# Substitutions in a nanobody directed at early estrogen-induced gene 1 protein

The target was the C2 NT-type domain of human early estrogen-induced gene 1 protein.

Target sequence: AFLMKKKKFKFQTTFTLEELTAVPFVNGVLFCKVRLLDGGDFVSLSSREEVQENCVRWRKRFTFVCKMSANPATGLLDPCVFRVSVRKELKGGKAYSKLGFADLNLAEFAGSGSTVRCCLLEGYDTKNTRQDNSILKVTIGMFL

Starting nanobody, numbered sequentially rather than by an antibody scheme: EVQLVESGGGLVKPGGSLRLSCAASGFTFSDYLMAWFRQAPGKEREFVSAISSSGITYYVDSVKGRFTISRDNAKNSLYLQMNSLRAEDTAVYYCAAKGYDPRLGRIKIYWGQGTLVTVSS

A model of the two together, with the target as the first chain:
């Protein structure tokens, strides 16, 4: 018989939502909803920022605990997915459309100091969405 | 079926150059954003460069001035000219295509299988 007990880790995570570039429109107000899909129940919103020169800069730091399990034989962490959902306010500011999302596996950043990543956005289910060329820049730090 | 096939990787000394190619099929190439990502051993796949359907280019800071992305829509091909290579550029380089997939009804990112670039004395 085997008895294999996964080791659990708590990471203090710093996630900075830096900017979105190559935004395909010159006007608008964008914000992000960010949340852990695994390893916790963190959810938050960025500020609402105007598009300027096809760019939106939030530069918003989020801090949260992320819990992850490791395979004791290999030391590899199970996936821990964090989702950034980029949204555009509609006229009147009471509603929004979802432009796209990026999922990041935080387990891949464990043991790193501060790591910058650029992400492409995947779209939500709509056949009429043209290419979103936007590039999302984030910075991730994970500490035991 | 979307296919992305990278080529042009190899072993090169620091300061050297390589040109990567990616042959694409199974989608309307001119409508898609094309990108290069790379993955060093033991690290997450990271963004390197992109070129939009309209030809606008983007680079991470660490490669600006050294790498040049380009596309040839007539040949359904994406390129990355890599100059002044450094040891930290050693990685498997992946071609990526982002666009609308009518079979899935959404925007999707497709990946090639990668080509290895080794920068070593």

All structures and binding changes described here were computed predictions, not measurements.

## 1. Position 107

With leucine in place of Ile107 in the binder's CDR3, predicted binding was superior to that of the starting design. Isoleucine had rested against target Gly123 and Thr129, whereas leucine met target Glu122 and Asp132 and formed a backbone-to-backbone hydrogen bond with Gly123. Moving the side-chain branch away from the backbone may have eased this pairing. The candidate became the reference, the design against which subsequent substitutions were made and judged.

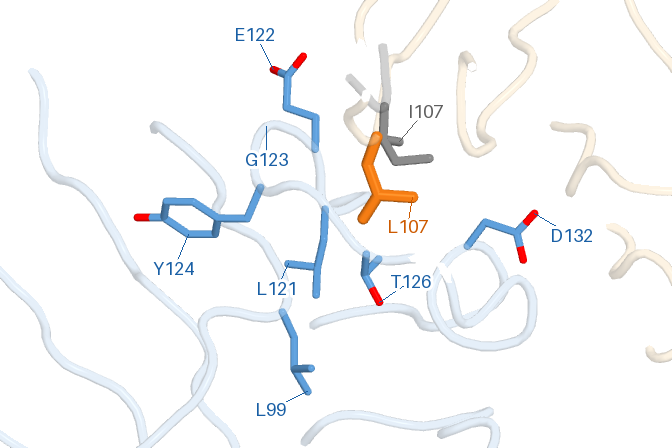
Leucine (orange) in place of Ile107 (gray), with target residues including Glu122, Gly123 and Asp132 in blue. In every panel, a dashed line is a polar contact in that particular model; the text counts only contacts that most of the models share.

## 2. Positions 35 and 98

For tyrosine in place of Ala35 in CDR1 and arginine in place of Lys98 in CDR3, the binding prediction was a large loss. Ala35 had grazed target Leu120, while Lys98 had hydrogen-bonded to the backbone of target Asp132 and Ser134. The candidate could not be placed reliably, perhaps because one or both larger side chains crowded the interface.

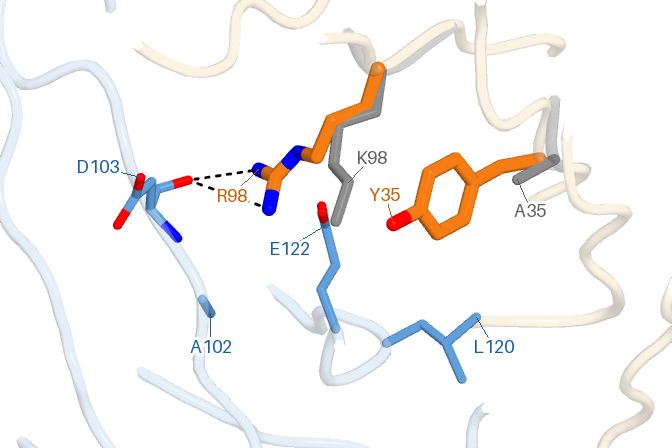
Tyrosine in place of Ala35 and arginine in place of Lys98 near target Leu120 and Glu122, with the old binder overlaid on the new pose.

## 3. Positions 56 and 107

Arginine in place of Ile56 in CDR2, with threonine in place of Leu107, left modelled affinity lower than before. Position 56 made no consistent contact in either form. Thr107 only brushed target Gly123, Thr129 and Arg130 and lacked leucine's backbone bond, making it the likelier cause, although the substitutions were not separated.

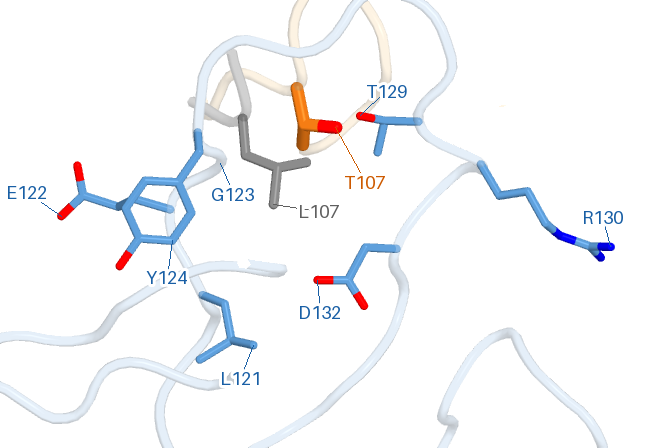
Threonine in place of Leu107, with target Gly123, Thr129 and Arg130.

## 4. Positions 100 and 107

With glutamine in place of Tyr100 in CDR3 and threonine in place of Leu107, the computed interaction kept roughly the strength of the reference. Tyr100 had made only glancing contacts, whereas glutamine hydrogen-bonded to target Thr126 and Thr129. Thr107 retained the bond to target Gly123 but lost leucine's packing. These effects may have cancelled, and neither substitution was kept.

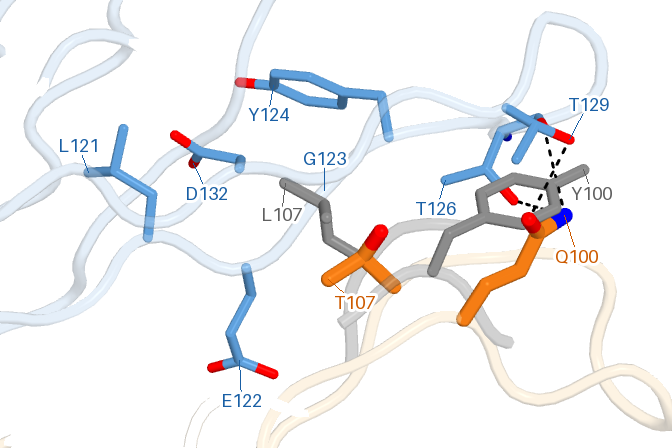
Glutamine in place of Tyr100 and threonine in place of Leu107, with target Gly123, Thr126 and Thr129.

## 5. Positions 50 and 100

With valine in place of Ala50 in CDR2 and histidine in place of Tyr100, predicted recognition of the target was much poorer. Ala50 had lightly touched target Ile135, as had Tyr100 target Asp125 and Thr126. No dependable arrangement emerged for the candidate, and these faint contacts did not explain the loss.

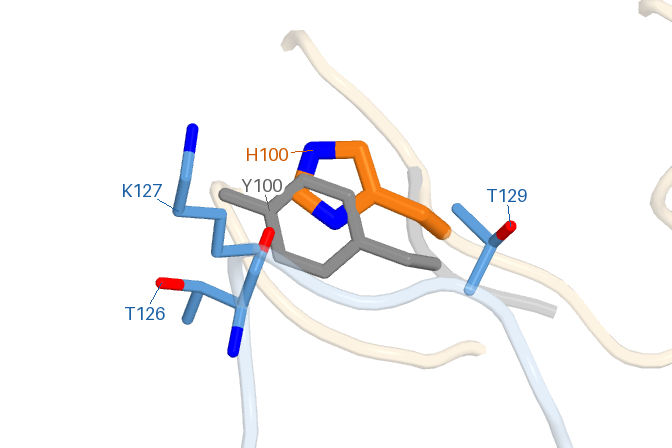
Histidine in place of Tyr100 near target Thr126, Lys127 and Thr129, with the old binder overlaid on the new pose.

## 6. Position 33

The binder bearing asparagine in place of Leu33 in CDR1 was predicted to engage the target far less tightly than the reference. Leucine had lain against target Leu120 and Asn133, and with asparagine the binder's placement became uncertain. Since the two side chains are similar in size, the loss of nonpolar character was a plausible cause.

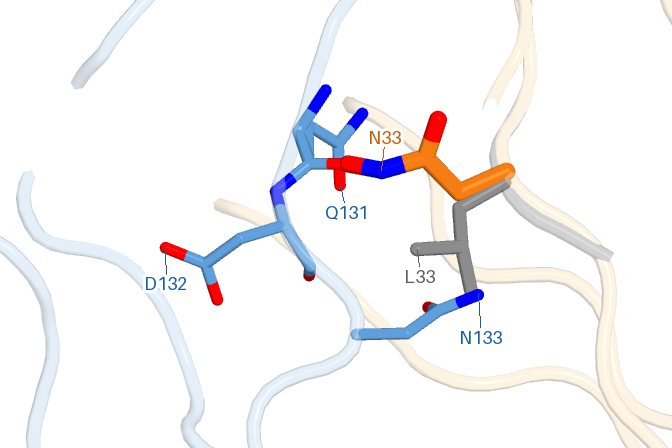
Asparagine in place of Leu33 near target Gln131, Asp132 and Asn133, with the old binder overlaid on the new pose.

## 7. Positions 32 and 58

Set against the reference, the candidate with asparagine in place of Tyr32 in CDR1 and phenylalanine in place of Tyr58 in CDR2 showed far superior predicted binding. Tyr32 had lacked a stable partner, but asparagine hydrogen-bonded to target Gln131. Phe58 kept tyrosine's contacts with target Ala22 and Ile135 and added Thr21, suggesting that this largely nonpolar patch suited a ring without a hydroxyl. Nearby, binder Ser53 and the Leu33 backbone gained hydrogen bonds to target Asp132. Both substitutions entered the reference, and neither could be credited alone.

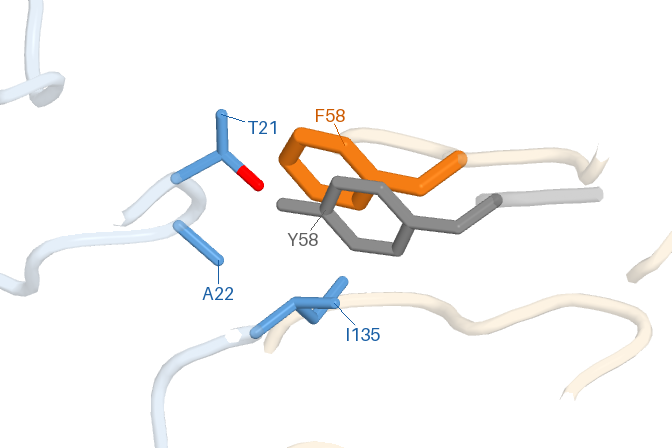
Phenylalanine in place of Tyr58, with target Thr21, Ala22 and Ile135.

## 8. Positions 32 and 100

Tyrosine in place of Asn32, with tryptophan in place of Tyr100, brought a large loss in predicted binding. The restored tyrosine gave up the bond to target Gln131. Tryptophan spread across target Tyr124, Asp125 and Thr126, but the binder shifted, and its Leu33 and Ser53 lost their bonds to target Asp132. The added aromatic surface apparently could not compensate.

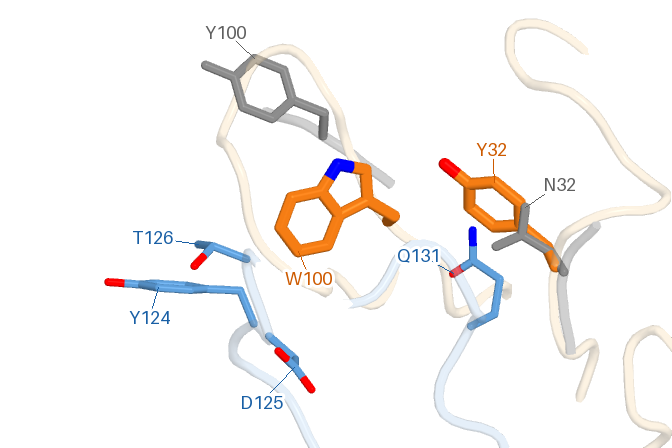
Tyrosine in place of Asn32 and tryptophan in place of Tyr100 near target Tyr124, Thr126 and Gln131, with the old binder overlaid on the new pose.

## 9. Position 33

Arginine in place of Leu33 left expected affinity far lower than before. Leu33 had contacted target Asn133 and bonded through its backbone to Asp132, whereas the arginine candidate had no reliably modelled binding mode. Together with candidate 6, this suggested that the position tolerated polar side chains poorly, whether neutral or charged.

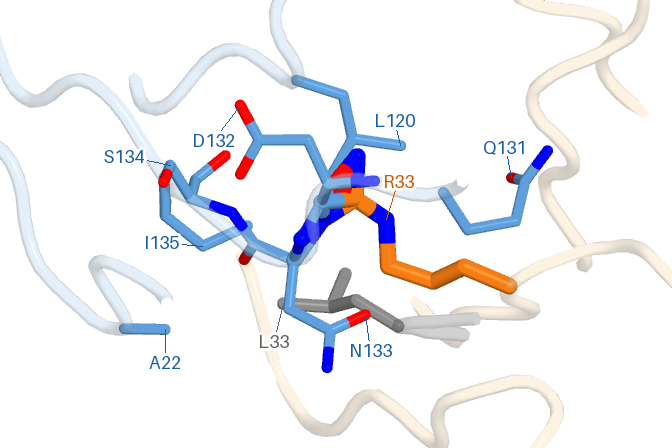
Arginine in place of Leu33, with target Leu120, Asp132 and Asn133.

## 10. Position 52

With glutamate in place of Ser52 in CDR2, the modelled interaction lost much of its strength. Serine had just reached target Asp132. Glutamate formed a salt bridge with target Arg130 and a hydrogen bond with Asn133, but the binder moved and its Leu33 lost the bond to Asp132. A longer, negative side chain may have been unwelcome beside that aspartate.

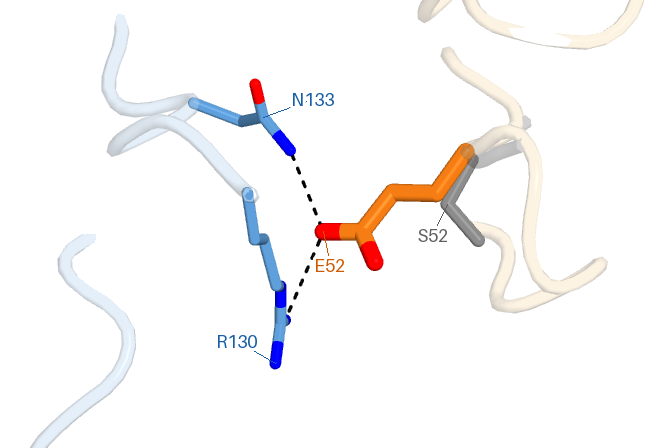
Glutamate in place of Ser52 near target Arg130 and Asn133, with the old binder overlaid on the new pose.

## 11. Position 107

With threonine in place of Leu107 as the sole substitution, predicted recognition was much poorer. Threonine kept the pairing with target Gly123 and added hydrogen bonds to the backbone there and at Tyr124. However, binder Leu33 lost its contacts with target Asp132 and Asn133, and Ala35 its packing against target Leu120. Local gains in CDR3 seemed to come at the expense of CDR1.

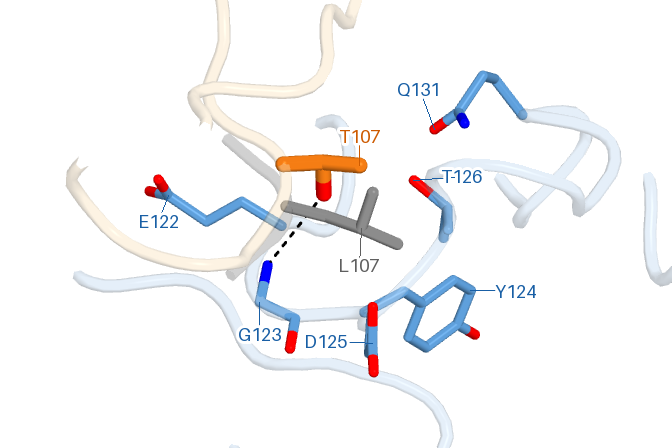
Threonine in place of Leu107, with target Gly123, Tyr124 and Thr126.

## 12. Positions 98 and 107

The binder bearing phenylalanine in place of Lys98 and asparagine in place of Leu107 was expected to engage the target far less tightly. Phenylalanine lay against target Glu122, Gly123, Asp132 and Asn133 but could not donate lysine's hydrogen bond to the Asp132 backbone. Asn107 preserved the Gly123 pairing. A nonpolar ring in polar surroundings was a plausible cause, though not an isolated one.

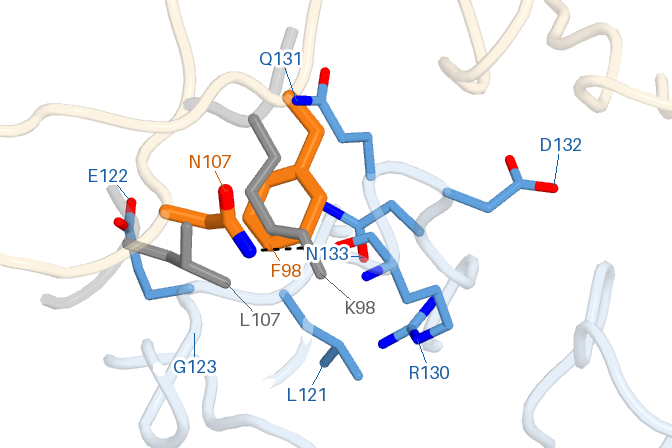
Phenylalanine in place of Lys98 and asparagine in place of Leu107, with target Glu122, Gly123 and Asp132.

## 13. Positions 98 and 105

With glutamine in place of Lys98 and leucine in place of Gly105 in CDR3, computed binding was far inferior to that of the reference. Glutamine still bonded to the backbone of target Asp132 but lacked lysine's packing against Gln131 and Asn133. Position 105 remained at the fringe of target Asp125 and Thr126. Losing either lysine's charge or glycine's backbone freedom could have been responsible.

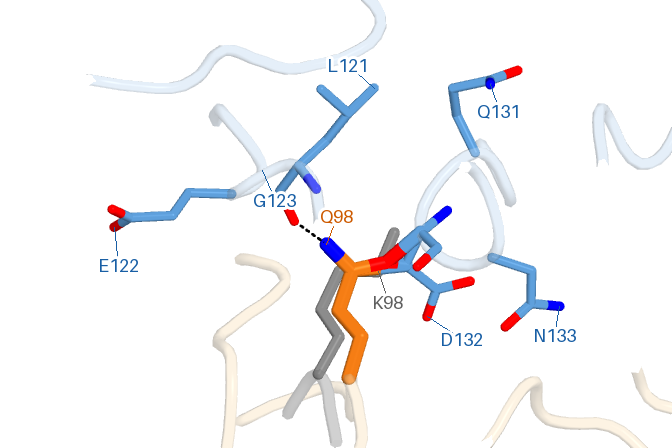
Glutamine in place of Lys98, with target Leu121, Gln131, Asp132 and Asn133.

## 14. Positions 31 and 106

For serine in place of Asp31 in CDR1 and lysine in place of Arg106 in CDR3, the binding prediction was essentially no change. Position 31 exchanged a backbone bond with target Asp132 for a hydrogen bond to Arg130. Lysine settled against target Tyr124, which arginine had only skimmed. The pair appeared tolerated but was not carried forward.

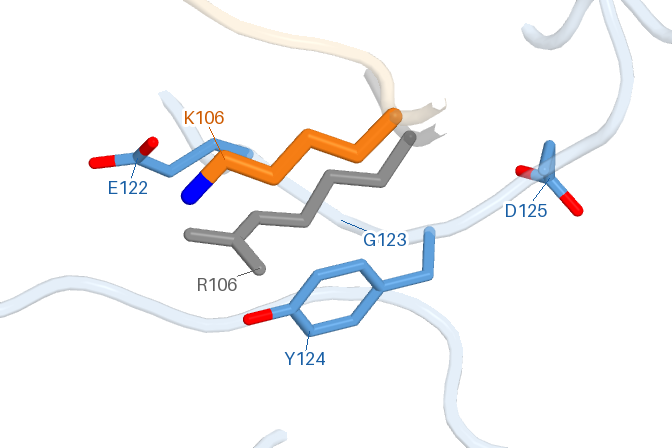
Lysine in place of Arg106, with target Gly123, Tyr124 and Asp125.

## 15. Positions 105 and 108

Threonine in place of Gly105 and tyrosine in place of Lys108, both in CDR3, left modelled affinity far lower. Before and after, these positions made only marginal contact, near target Asp125 and Glu122 respectively, so their contacts did not explain the result. As in candidate 13, replacing glycine may have constrained the loop.

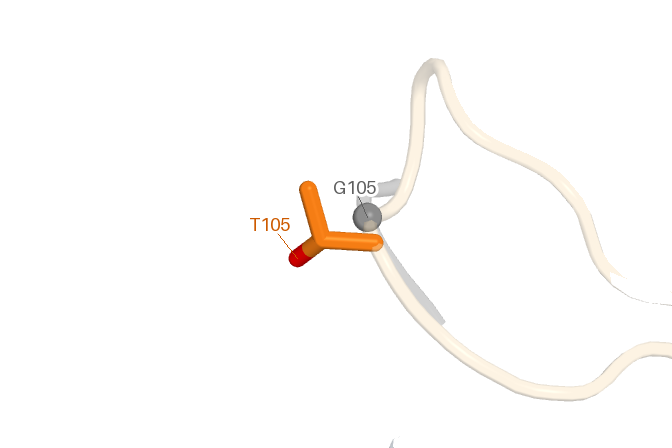
Threonine in place of Gly105, with no target residue near enough to be drawn.

## 16. Positions 32 and 107

With histidine in place of Asn32 and serine in place of Leu107, the predicted interaction gained slightly in strength. Histidine stayed against target Gln131, though without asparagine's hydrogen bond. Serine kept the backbone pairing with target Gly123, added a side-chain bond to that backbone and contacted Asp125. Binder Lys98 also gained a salt bridge with target Asp125, possibly given room by the smaller serine. Both substitutions entered the reference, their separate contributions unresolved.

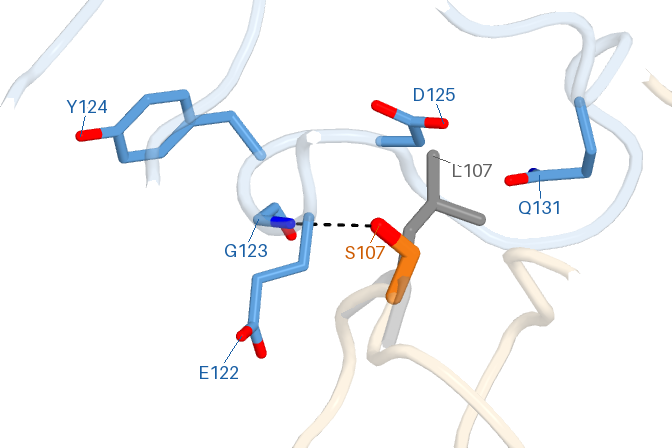
Serine in place of Leu107, with target Gly123 and Asp125.

## 17. Positions 58 and 107

With tyrosine in place of Phe58 and threonine in place of Ser107, predicted recognition was probably poorer. Tyrosine lost the contact with target Thr21, while threonine kept the bonds to target Gly123 but no longer rested against Asp125. Either loss could have contributed to this uncertain decline.

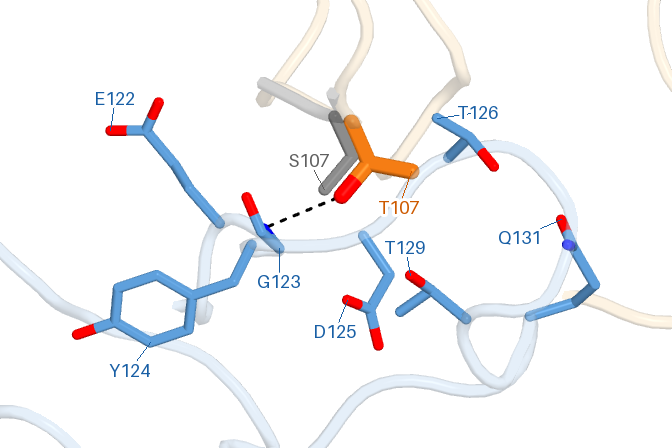
Threonine in place of Ser107, with target Gly123, Tyr124 and Asp125.

## 18. Positions 32 and 107

The binder bearing serine in place of His32 and threonine in place of Ser107 was predicted to engage the target far less tightly. Ser32 did not maintain contact with target Gln131, and Thr107 lost the bonds to target Gly123. The binder shifted, and its Asp31 and Leu33 gave up their backbone bonds to target Asp132, suggesting that CDR1 and CDR3 had loosened together.

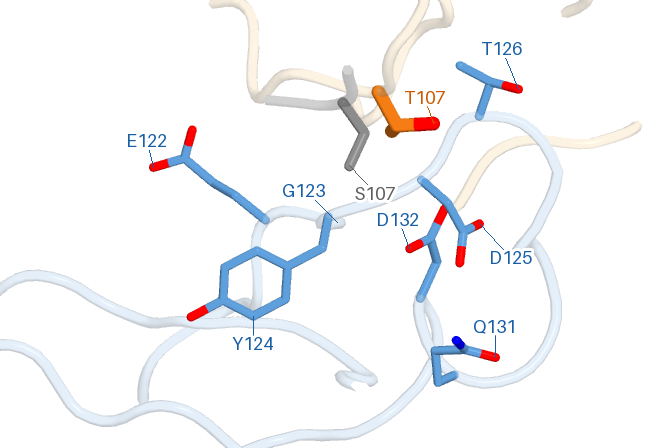
Threonine in place of Ser107, with target Gly123, Asp125 and Asp132.

## The final design and the preferences of the target

Candidate 16 was the best design overall, with far better predicted binding than the start and a confidently modelled interface. It carried histidine in place of Tyr32, phenylalanine in place of Tyr58 and serine in place of Ile107.

Final sequence: EVQLVESGGGLVKPGGSLRLSCAASGFTFSDHLMAWFRQAPGKEREFVSAISSSGITFYVDSVKGRFTISRDNAKNSLYLQMNSLRAEDTAVYYCAAKGYDPRLGRSKIYWGQGTLVTVSS

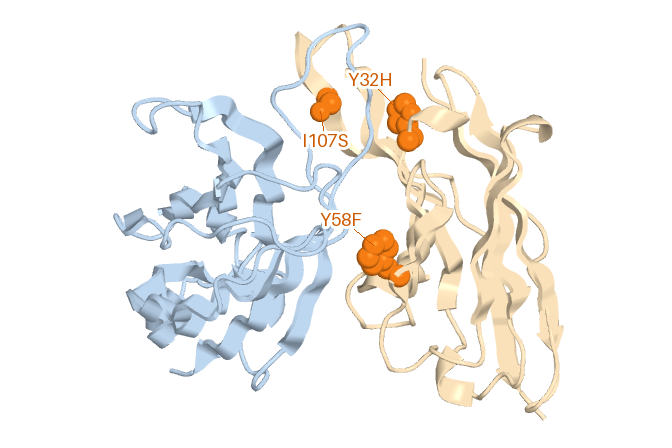
The final complex, with the target in pale blue, the binder in pale orange and side chains differing from the start as orange spheres.

The predictions favored a binder that covered the target's strands with nonpolar side chains. Binder Ala35, Phe37 and Ile109 met target Leu120, binder Phe47 and Ala50 met target Ile135, and binder Phe58 spanned target Thr21, Ala22 and Ile135. Of these, Phe37, Phe47 and Ile109 were never varied, so their importance was inferred from the structure alone.

Along the target loop from Leu121 to Asn133, the predictions favored hydrogen bonding, particularly to Gly123 and Asp132. The preferred binder had asparagine or histidine at position 32 against target Gln131, leucine at 33, and lysine at 98 to reach target Asp125 and the Asp132 backbone. Serine or leucine at 107 supported backbone pairing with target Gly123, whereas no candidate with β-branched threonine there improved on its reference.

Single substitutions argued against asparagine or arginine at 33, glutamate at 52 and threonine at 107. Paired substitutions argued, less directly, against enlarging Ala35 or Ala50 and against replacing Lys98 or Gly105. New local contacts were not favored when they came at the cost of CDR1's backbone bonds to target Asp132.